A nanobody against a helical face of TsaE

A binder at this site on bacterial TsaE, a tRNA threonylcarbamoyladenosine biosynthesis protein, has to cover a hydrophobic patch while accommodating the acids, bases and amide along its edge. Burying the patch pays only if those polar groups keep their water or find new partners. All structures and effects on binding described here were computed, not measured.

Target: MRVFSSSEEETLKIGELIGRNLRGAEVICLIGPLGAGKTTLIRGIAKGMGLLEGYQVRSPTFTLINEYPTEKGLLIHADLYRVKELDLEEFMGRGVLVVEWGEGLQVCTCTIRIEIWQEGRVLDFSECEELATALSYGKAC

Starting nanobody: QVQLVESGGGLVQVGGSLRLSCVVSGSVSNILGMGWYRQAPGKRREMVADIILGDLINYAGSVKGRFTISRDNAKKTSYLQMNNVKPEDTGVYYCRLDSIDEYWGQGTQVTVSS

Co-folded model of the target and the binder:
Amino acid sequence: MRVFSSSEEETLKIGELIGRNLRGAEVICLIGPLGAGKTTLIRGIAKGMGLLEGYQVRSPTFTLINEYPTEKGLLIHADLYRVKELDLEEFMGRGVLVVEWGEGLQVCTCTIRIEIWQEGRVLDFSECEELATALSYGKAC
Amino acid sequence: QVQLVESGGGLVQVGGSLRLSCVVSGSVSNILGMGWYRQAPGKRREMVADIILGDLINYAGSVKGRFTISRDNAKKTSYLQMNNVKPEDTGVYYCRLDSIDEYWGQGTQVTVSS
Repeated sequence: MRVFSSSEEETLKIGELIGRNLRGAEVICLIGPLGAGKTTLIRGIAKGMGLLEGYQVRSPTFTLINEYPTEKGLLIHADLYRVKELDLEEFMGRGVLVVEWGEGLQVCTCTIRIEIWQEGRVLDFSECEELATALSYGKAC
Repeated sequence: QVQLVESGGGLVQVGGSLRLSCVVSGSVSNILGMGWYRQAPGKRREMVADIILGDLINYAGSVKGRFTISRDNAKKTSYLQMNNVKPEDTGVYYCRLDSIDEYWGQGTQVTVSS
């Protein structure tokens, strides 16, 4: 399943829709080149989870991990761009874990790939079975 | 200007069925989601069903297996088929559309009588 985004605002809205439908314990890994919109998507996810007032999602490239309170529980934002390894197992089950640059990590139960395409982005959810399962609970049709 | 117009609400007996429709009029770019929410008297508005990001469907646990959301992209219409309705399904049902902006219908009343 692939979704096109023509702007930063659309990427933010896509993230918001994802965040509204999370249950609070997902592990989401974001893969894509620098500037693809991974952090923008996470800002959207945080908004959709109900990020509490006074908090702003920032790239954790230098801090490695940032944690944010939301109405749906903790959002744990990790960035592996600058490190080869980081022990993420201690964060499992504490909230929604979103990992930038987490290619091939075993902890990822959902991988979203973002491709830069012309004037926009393509978000690929085909490696995101846990999210699709959560969103399609009680499937109709 | 984008408008959402709900129809199909009314009185229905317990165990009965009702079909709600929501027609989108006006120009809206890139529709990312469509859904149905409801509000019972004295309660918060709650999600009932939605279709997001093309084809991801979600239902509230209280309606799963009884309600079916669908859409017709050519007609810019979403539907909520309500089967085996219960008294707790009574409320105002609102259509929602998600693009860059969020749009709401004015609501249609559903009343389940015994």

Numbering runs sequentially along each chain, without an antibody scheme. Initially, CDR1 and CDR3 lay along the target helix bearing E10, K13 and L17, while CDR2 reached from that helix toward target M1 and L135. Each design carried substitutions in the best nanobody so far, the parent, and was compared with it.

The first design combined G33L in CDR1 with D55E in CDR2. G33 had no stable partner, and D55 only grazed target M1. Predicted binding was improved, and this became the parent. L33 now rested on target L17 and E55 on target M1, so both longer side chains may have buried more nonpolar surface. The pose also shifted: binder N30 gained a hydrogen bond to the target F4 backbone and binder L53 reached M1, while binder D98 and E102 lost salt bridges to target R20 and K13, respectively.

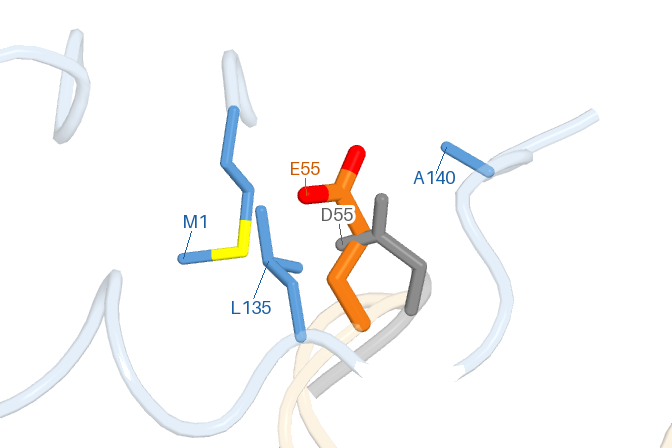
D55E near target M1 and L135, with the old side chain gray, the new one orange and target residues blue. Only one of the repeated predictions is pictured each time, with dashes for its possible hydrogen bonds; the text counts only contacts that most of the models share.

L33N and N58R changed the leucine on target L17 and the asparagine hydrogen-bonded to target N21. Predicted binding was sharply reduced, and no reliable pose emerged. An amide probably suits L17 poorly, and arginine may overshoot N21.

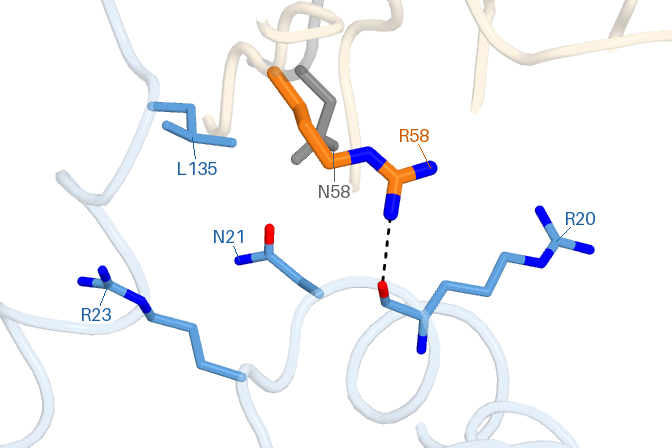
N58R beside target R20, N21 and R23.

In CDR3, I100V shortened a side chain lying against target E9 and E10, while D101E lengthened one with no lasting contact. The pair was predicted to improve binding, and both were carried forward. V100 kept the same neighbours and E101 still had no steady partner, so the contacts do not explain the gain.

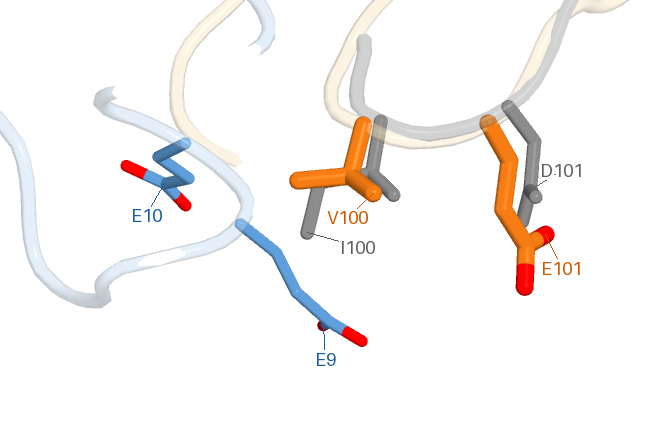
I100V and D101E with target E9 and E10.

Next came I57T and Y59F in CDR2. I57 brushed target Y137 and G138, and Y59 made no consistent contact. Predicted binding was essentially unchanged, and the parent was kept. T57 skimmed target L135 and S136, and F59 the stretch from G138 to A140, apparently too lightly to matter.

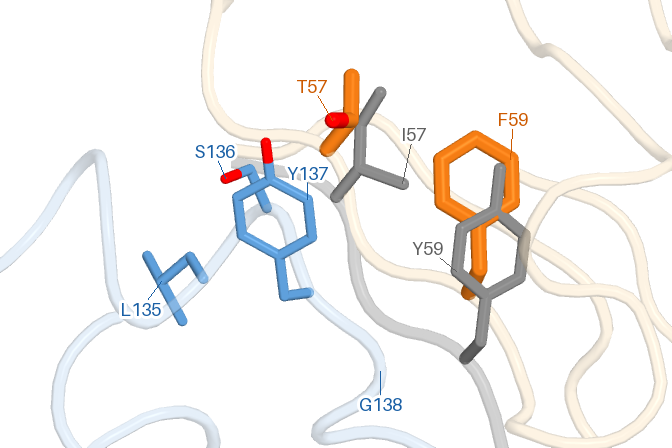
I57T and Y59F alongside target L135 to G138.

N58L and D98F put hydrophobic groups in place of the hydrogen bond to target N21 and a salt bridge to target K13. They were predicted to impair binding severely, leaving the nanobody's placement uncertain. Either could have deprived a polar target group of its partner.

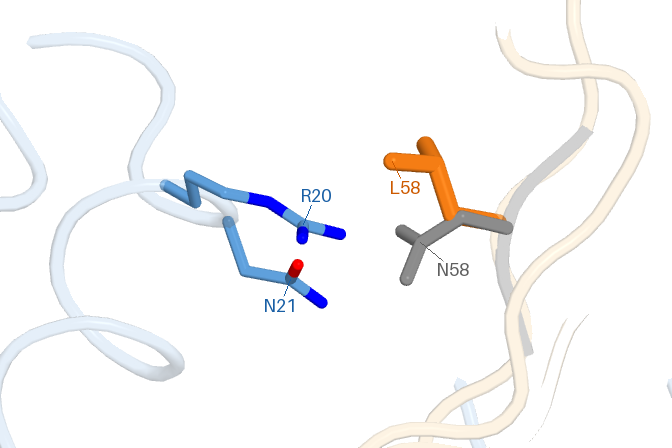
N58L, overlaid on the parent's pose, with target R20 and N21.

N30D was paired with Y59F. N30 hydrogen-bonded to target E10 and the F4 backbone, whereas Y59 had no regular partner. Predicted binding was greatly reduced, with no dependable pose. Since Y59F had been tolerated beside I57T, suspicion falls on D30, which lacks the amide's hydrogen-bond donor and would bring negative charge to E10.

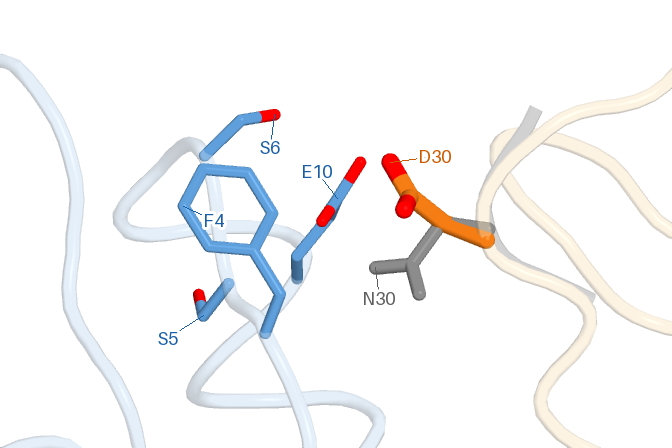
N30D, placed on the parent's pose, near target F4 and E10.

N30Y and L32G altered that same asparagine and the leucine lying on target K13 and I14. This design was predicted to impair binding heavily, and its pose was unresolved. Tyrosine may not fit the amide's niche, while glycine would leave the helix uncovered and loosen CDR1.

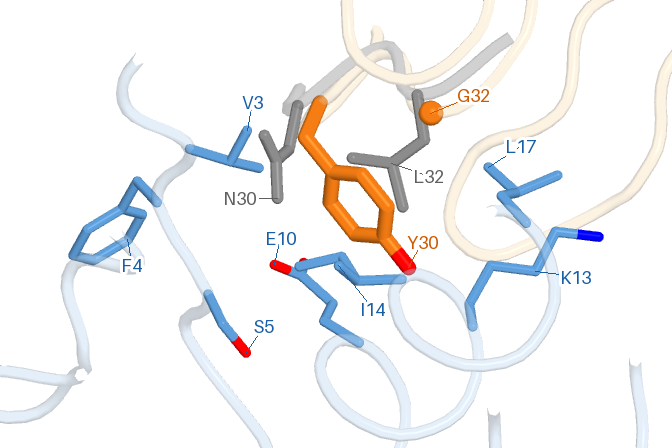
N30Y and L32G on the parent's pose, with target F4, E10, K13 and I14.

I52L and L56N addressed the hydrophobic face of CDR2, where I52 touched target L17 and N21, and L56 met target M1, L131 and L135. Predicted binding was much reduced, without a trustworthy pose. An amide among those nonpolar side chains is a plausible cost, though the altered branching at 52 could also matter.

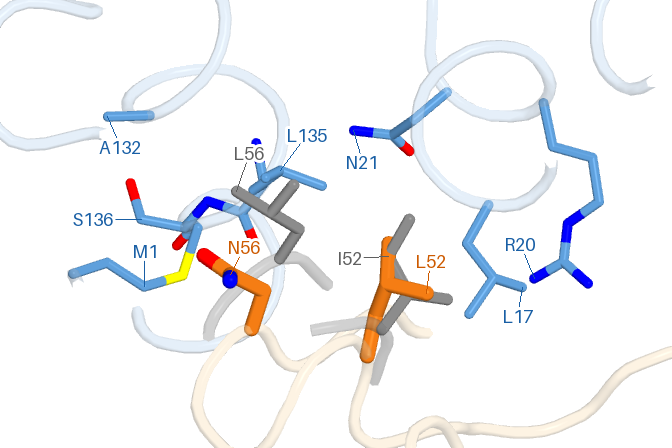
I52L and L56N among target M1, L17, N21 and L135.

I57V with Y59F revisited the isoleucine grazing target Y137 and G138 and the unengaged tyrosine. Predicted binding stayed about level, and neither was retained. V57 just reached target L135 and F59 found no steady contact, again suggesting peripheral positions.

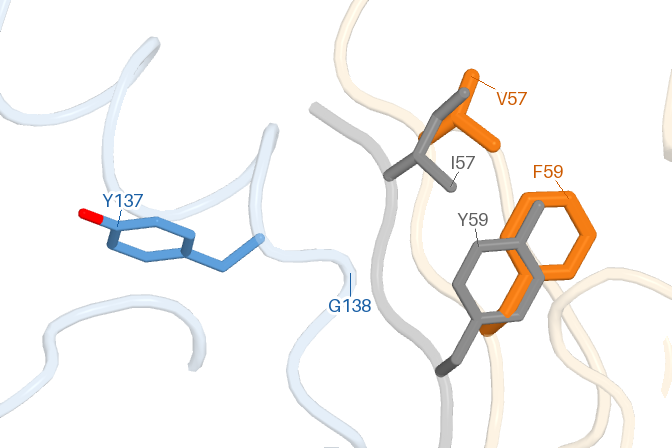
I57V and Y59F near target Y137 and G138.

L32F enlarged the residue on target K13 and I14, while E55G removed the side chain on target M1. The result was no appreciable change in predicted binding, so the parent stood. F32 added target V3 and E10 to its contacts, but G55 scarcely met M1. Binder N30 also lost its bond to target F4, and binder L53 left target M1 and V3. Gains and losses may have cancelled.

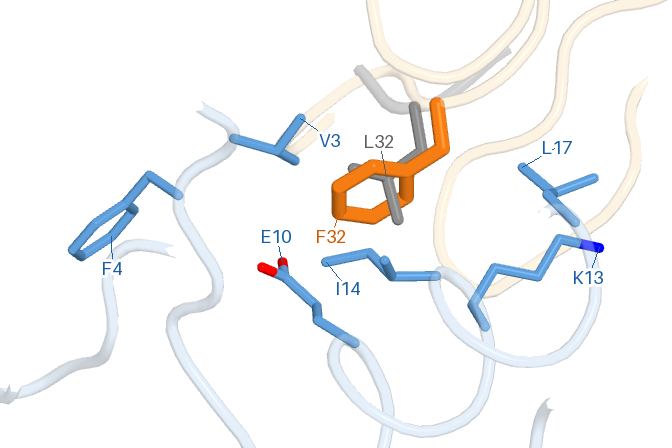
L32F with target V3, E10, K13 and I14.

D50Y and L56W introduced large rings where D50 formed a salt bridge with target R20 and L56 nestled against target M1, L131 and L135. Predicted binding fell steeply, and no convincing pose was found. Loss of the charge pair, crowding by tryptophan, or both could be responsible.

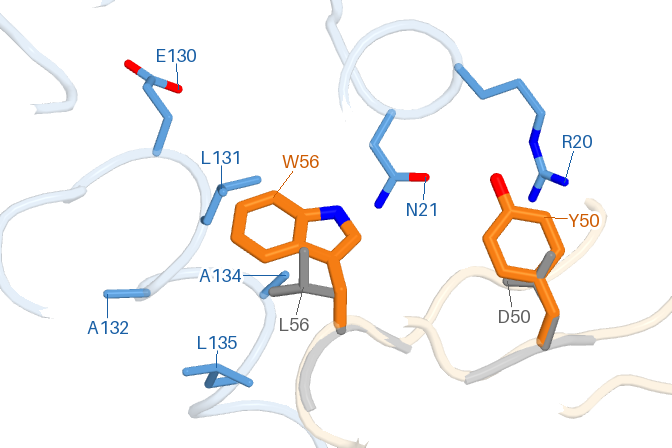
D50Y and L56W, superimposed on the parent's pose, with target R20, L131 and L135.

I52F and L53I reshaped neighbouring hydrophobic residues, I52 on target L17 and N21, and L53 on target M1, V3 and I14. Together they were predicted to impair binding greatly. F52 touched target L17, I18 and L135 but left N21, while I53 touched target M1 and F125 but left V3 and I14. The patch seems to demand a particular shape as well as nonpolar character.

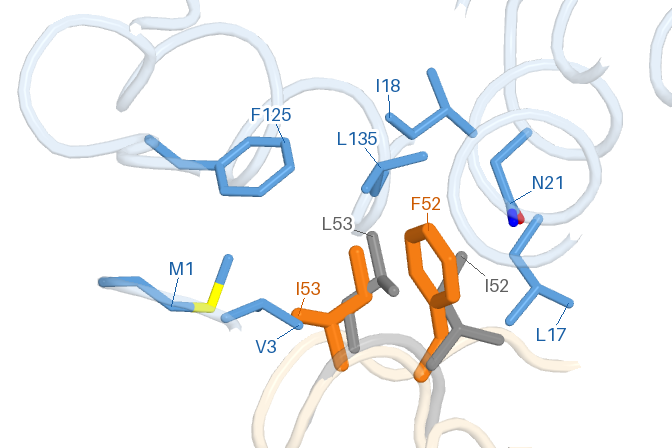
I52F and L53I amid target M1, V3, L17, I18 and F125.

L33K and L56F replaced the leucine on target L17 and the one against target M1, L131 and L135. Predicted binding was strongly reduced, and the nanobody could not be placed reliably. Burying a charge against L17 would probably be costly, and the ring might add strain.

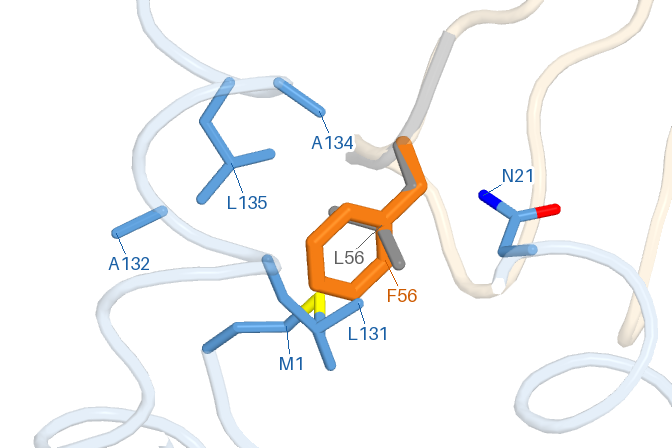
L56F, set on the parent's pose, near target M1, L131 and L135.

L32P changed the leucine covering target K13 and I14, and R96T removed a positive charge near target K13 and R20. A large reduction in predicted binding followed, with no settled pose. Proline may have distorted CDR1 enough to outweigh any relief of repulsion, or the arginine may have a role its contacts do not reveal.

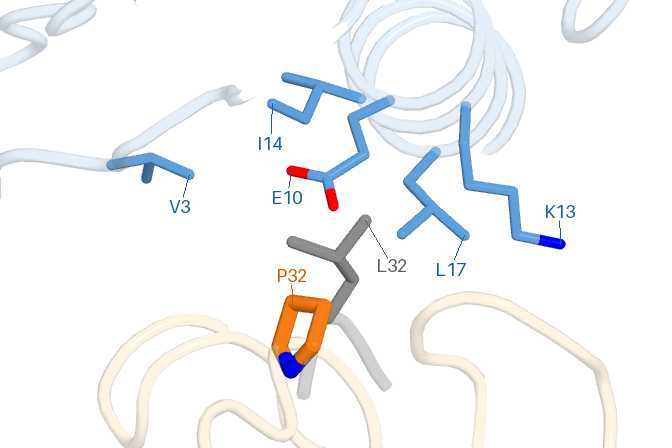
L32P on the parent's pose, beside target K13, I14 and L17.

L56F was then combined with N58T, altering the contact with target M1, L131 and L135 and the hydrogen bond to target N21. Predicted binding was reduced. F56 exchanged target L131 for A132, T58 lay against target L135 and S136, and binder D50 lost its salt bridge to target R20. The new packing probably did not repay the missing polar links to R20 and N21. The steeper loss when L56F accompanied L33K suggests that lysine carried a cost of its own.

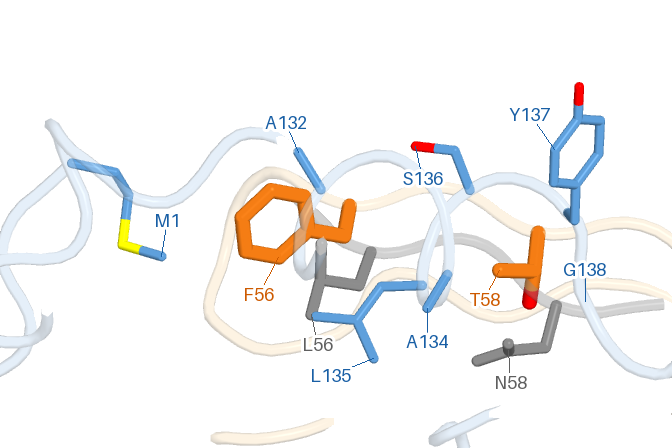
L56F and N58T with target M1, A132, L135 and S136.

L53A and N58L trimmed the leucine spanning target M1, V3 and I14 and removed the amide paired with target N21. They were predicted to impair binding severely, and no clear pose remained. Alanine would probably leave a gap, and a leucine side chain cannot supply the hydrogen bond.

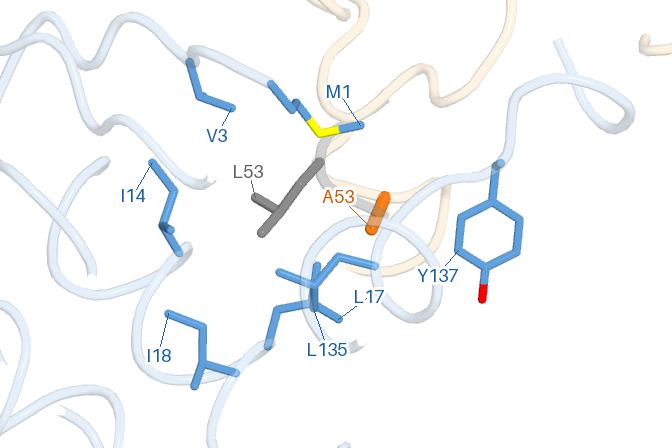
L53A, overlaid on the parent's pose, with target M1, V3 and I14.

The best design overall was the third, carrying G33L, D55E, I100V and D101E. Its predicted binding was greatly improved over the start, and its interface was modelled with moderate confidence.

Final nanobody: QVQLVESGGGLVQVGGSLRLSCVVSGSVSNILLMGWYRQAPGKRREMVADIILGELINYAGSVKGRFTISRDNAKKTSYLQMNNVKPEDTGVYYCRLDSVEEYWGQGTQVTVSS

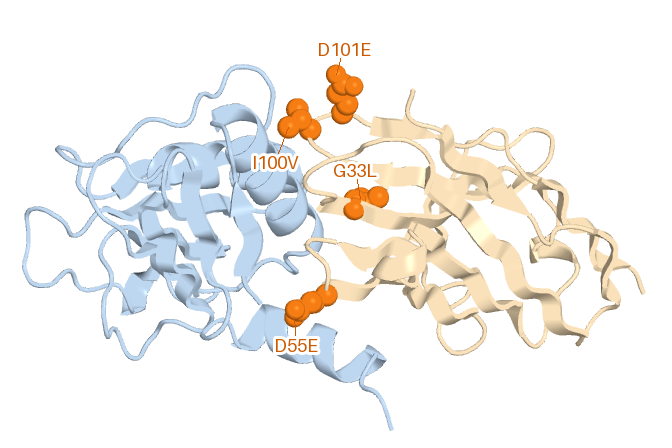
The final complex, with the target pale blue, the binder pale orange and the substituted side chains as orange spheres.

For this target, the predictions favour an aliphatic centre on the binder: L32, L33 and I52 along the helix bearing target I14 and L17, L53 reaching target M1 and V3, and L56 against target L131 and L135. Around it they favour matched polar groups, with binder N30 meeting target F4 and E10, binder N58 meeting N21, and binder D50 and D98 pairing with R20 and K13. At the binder's rim they support E55, V100 and E101, and tolerate modest changes at 57 and 59, while position 32 can accept phenylalanine. They argue against polar residues at 33 or 56, rings at 52 or 56, glycine or proline at 32, reshaping 53, and replacing the matched polar groups. Because substitutions came in pairs, each single-position preference remains an inference.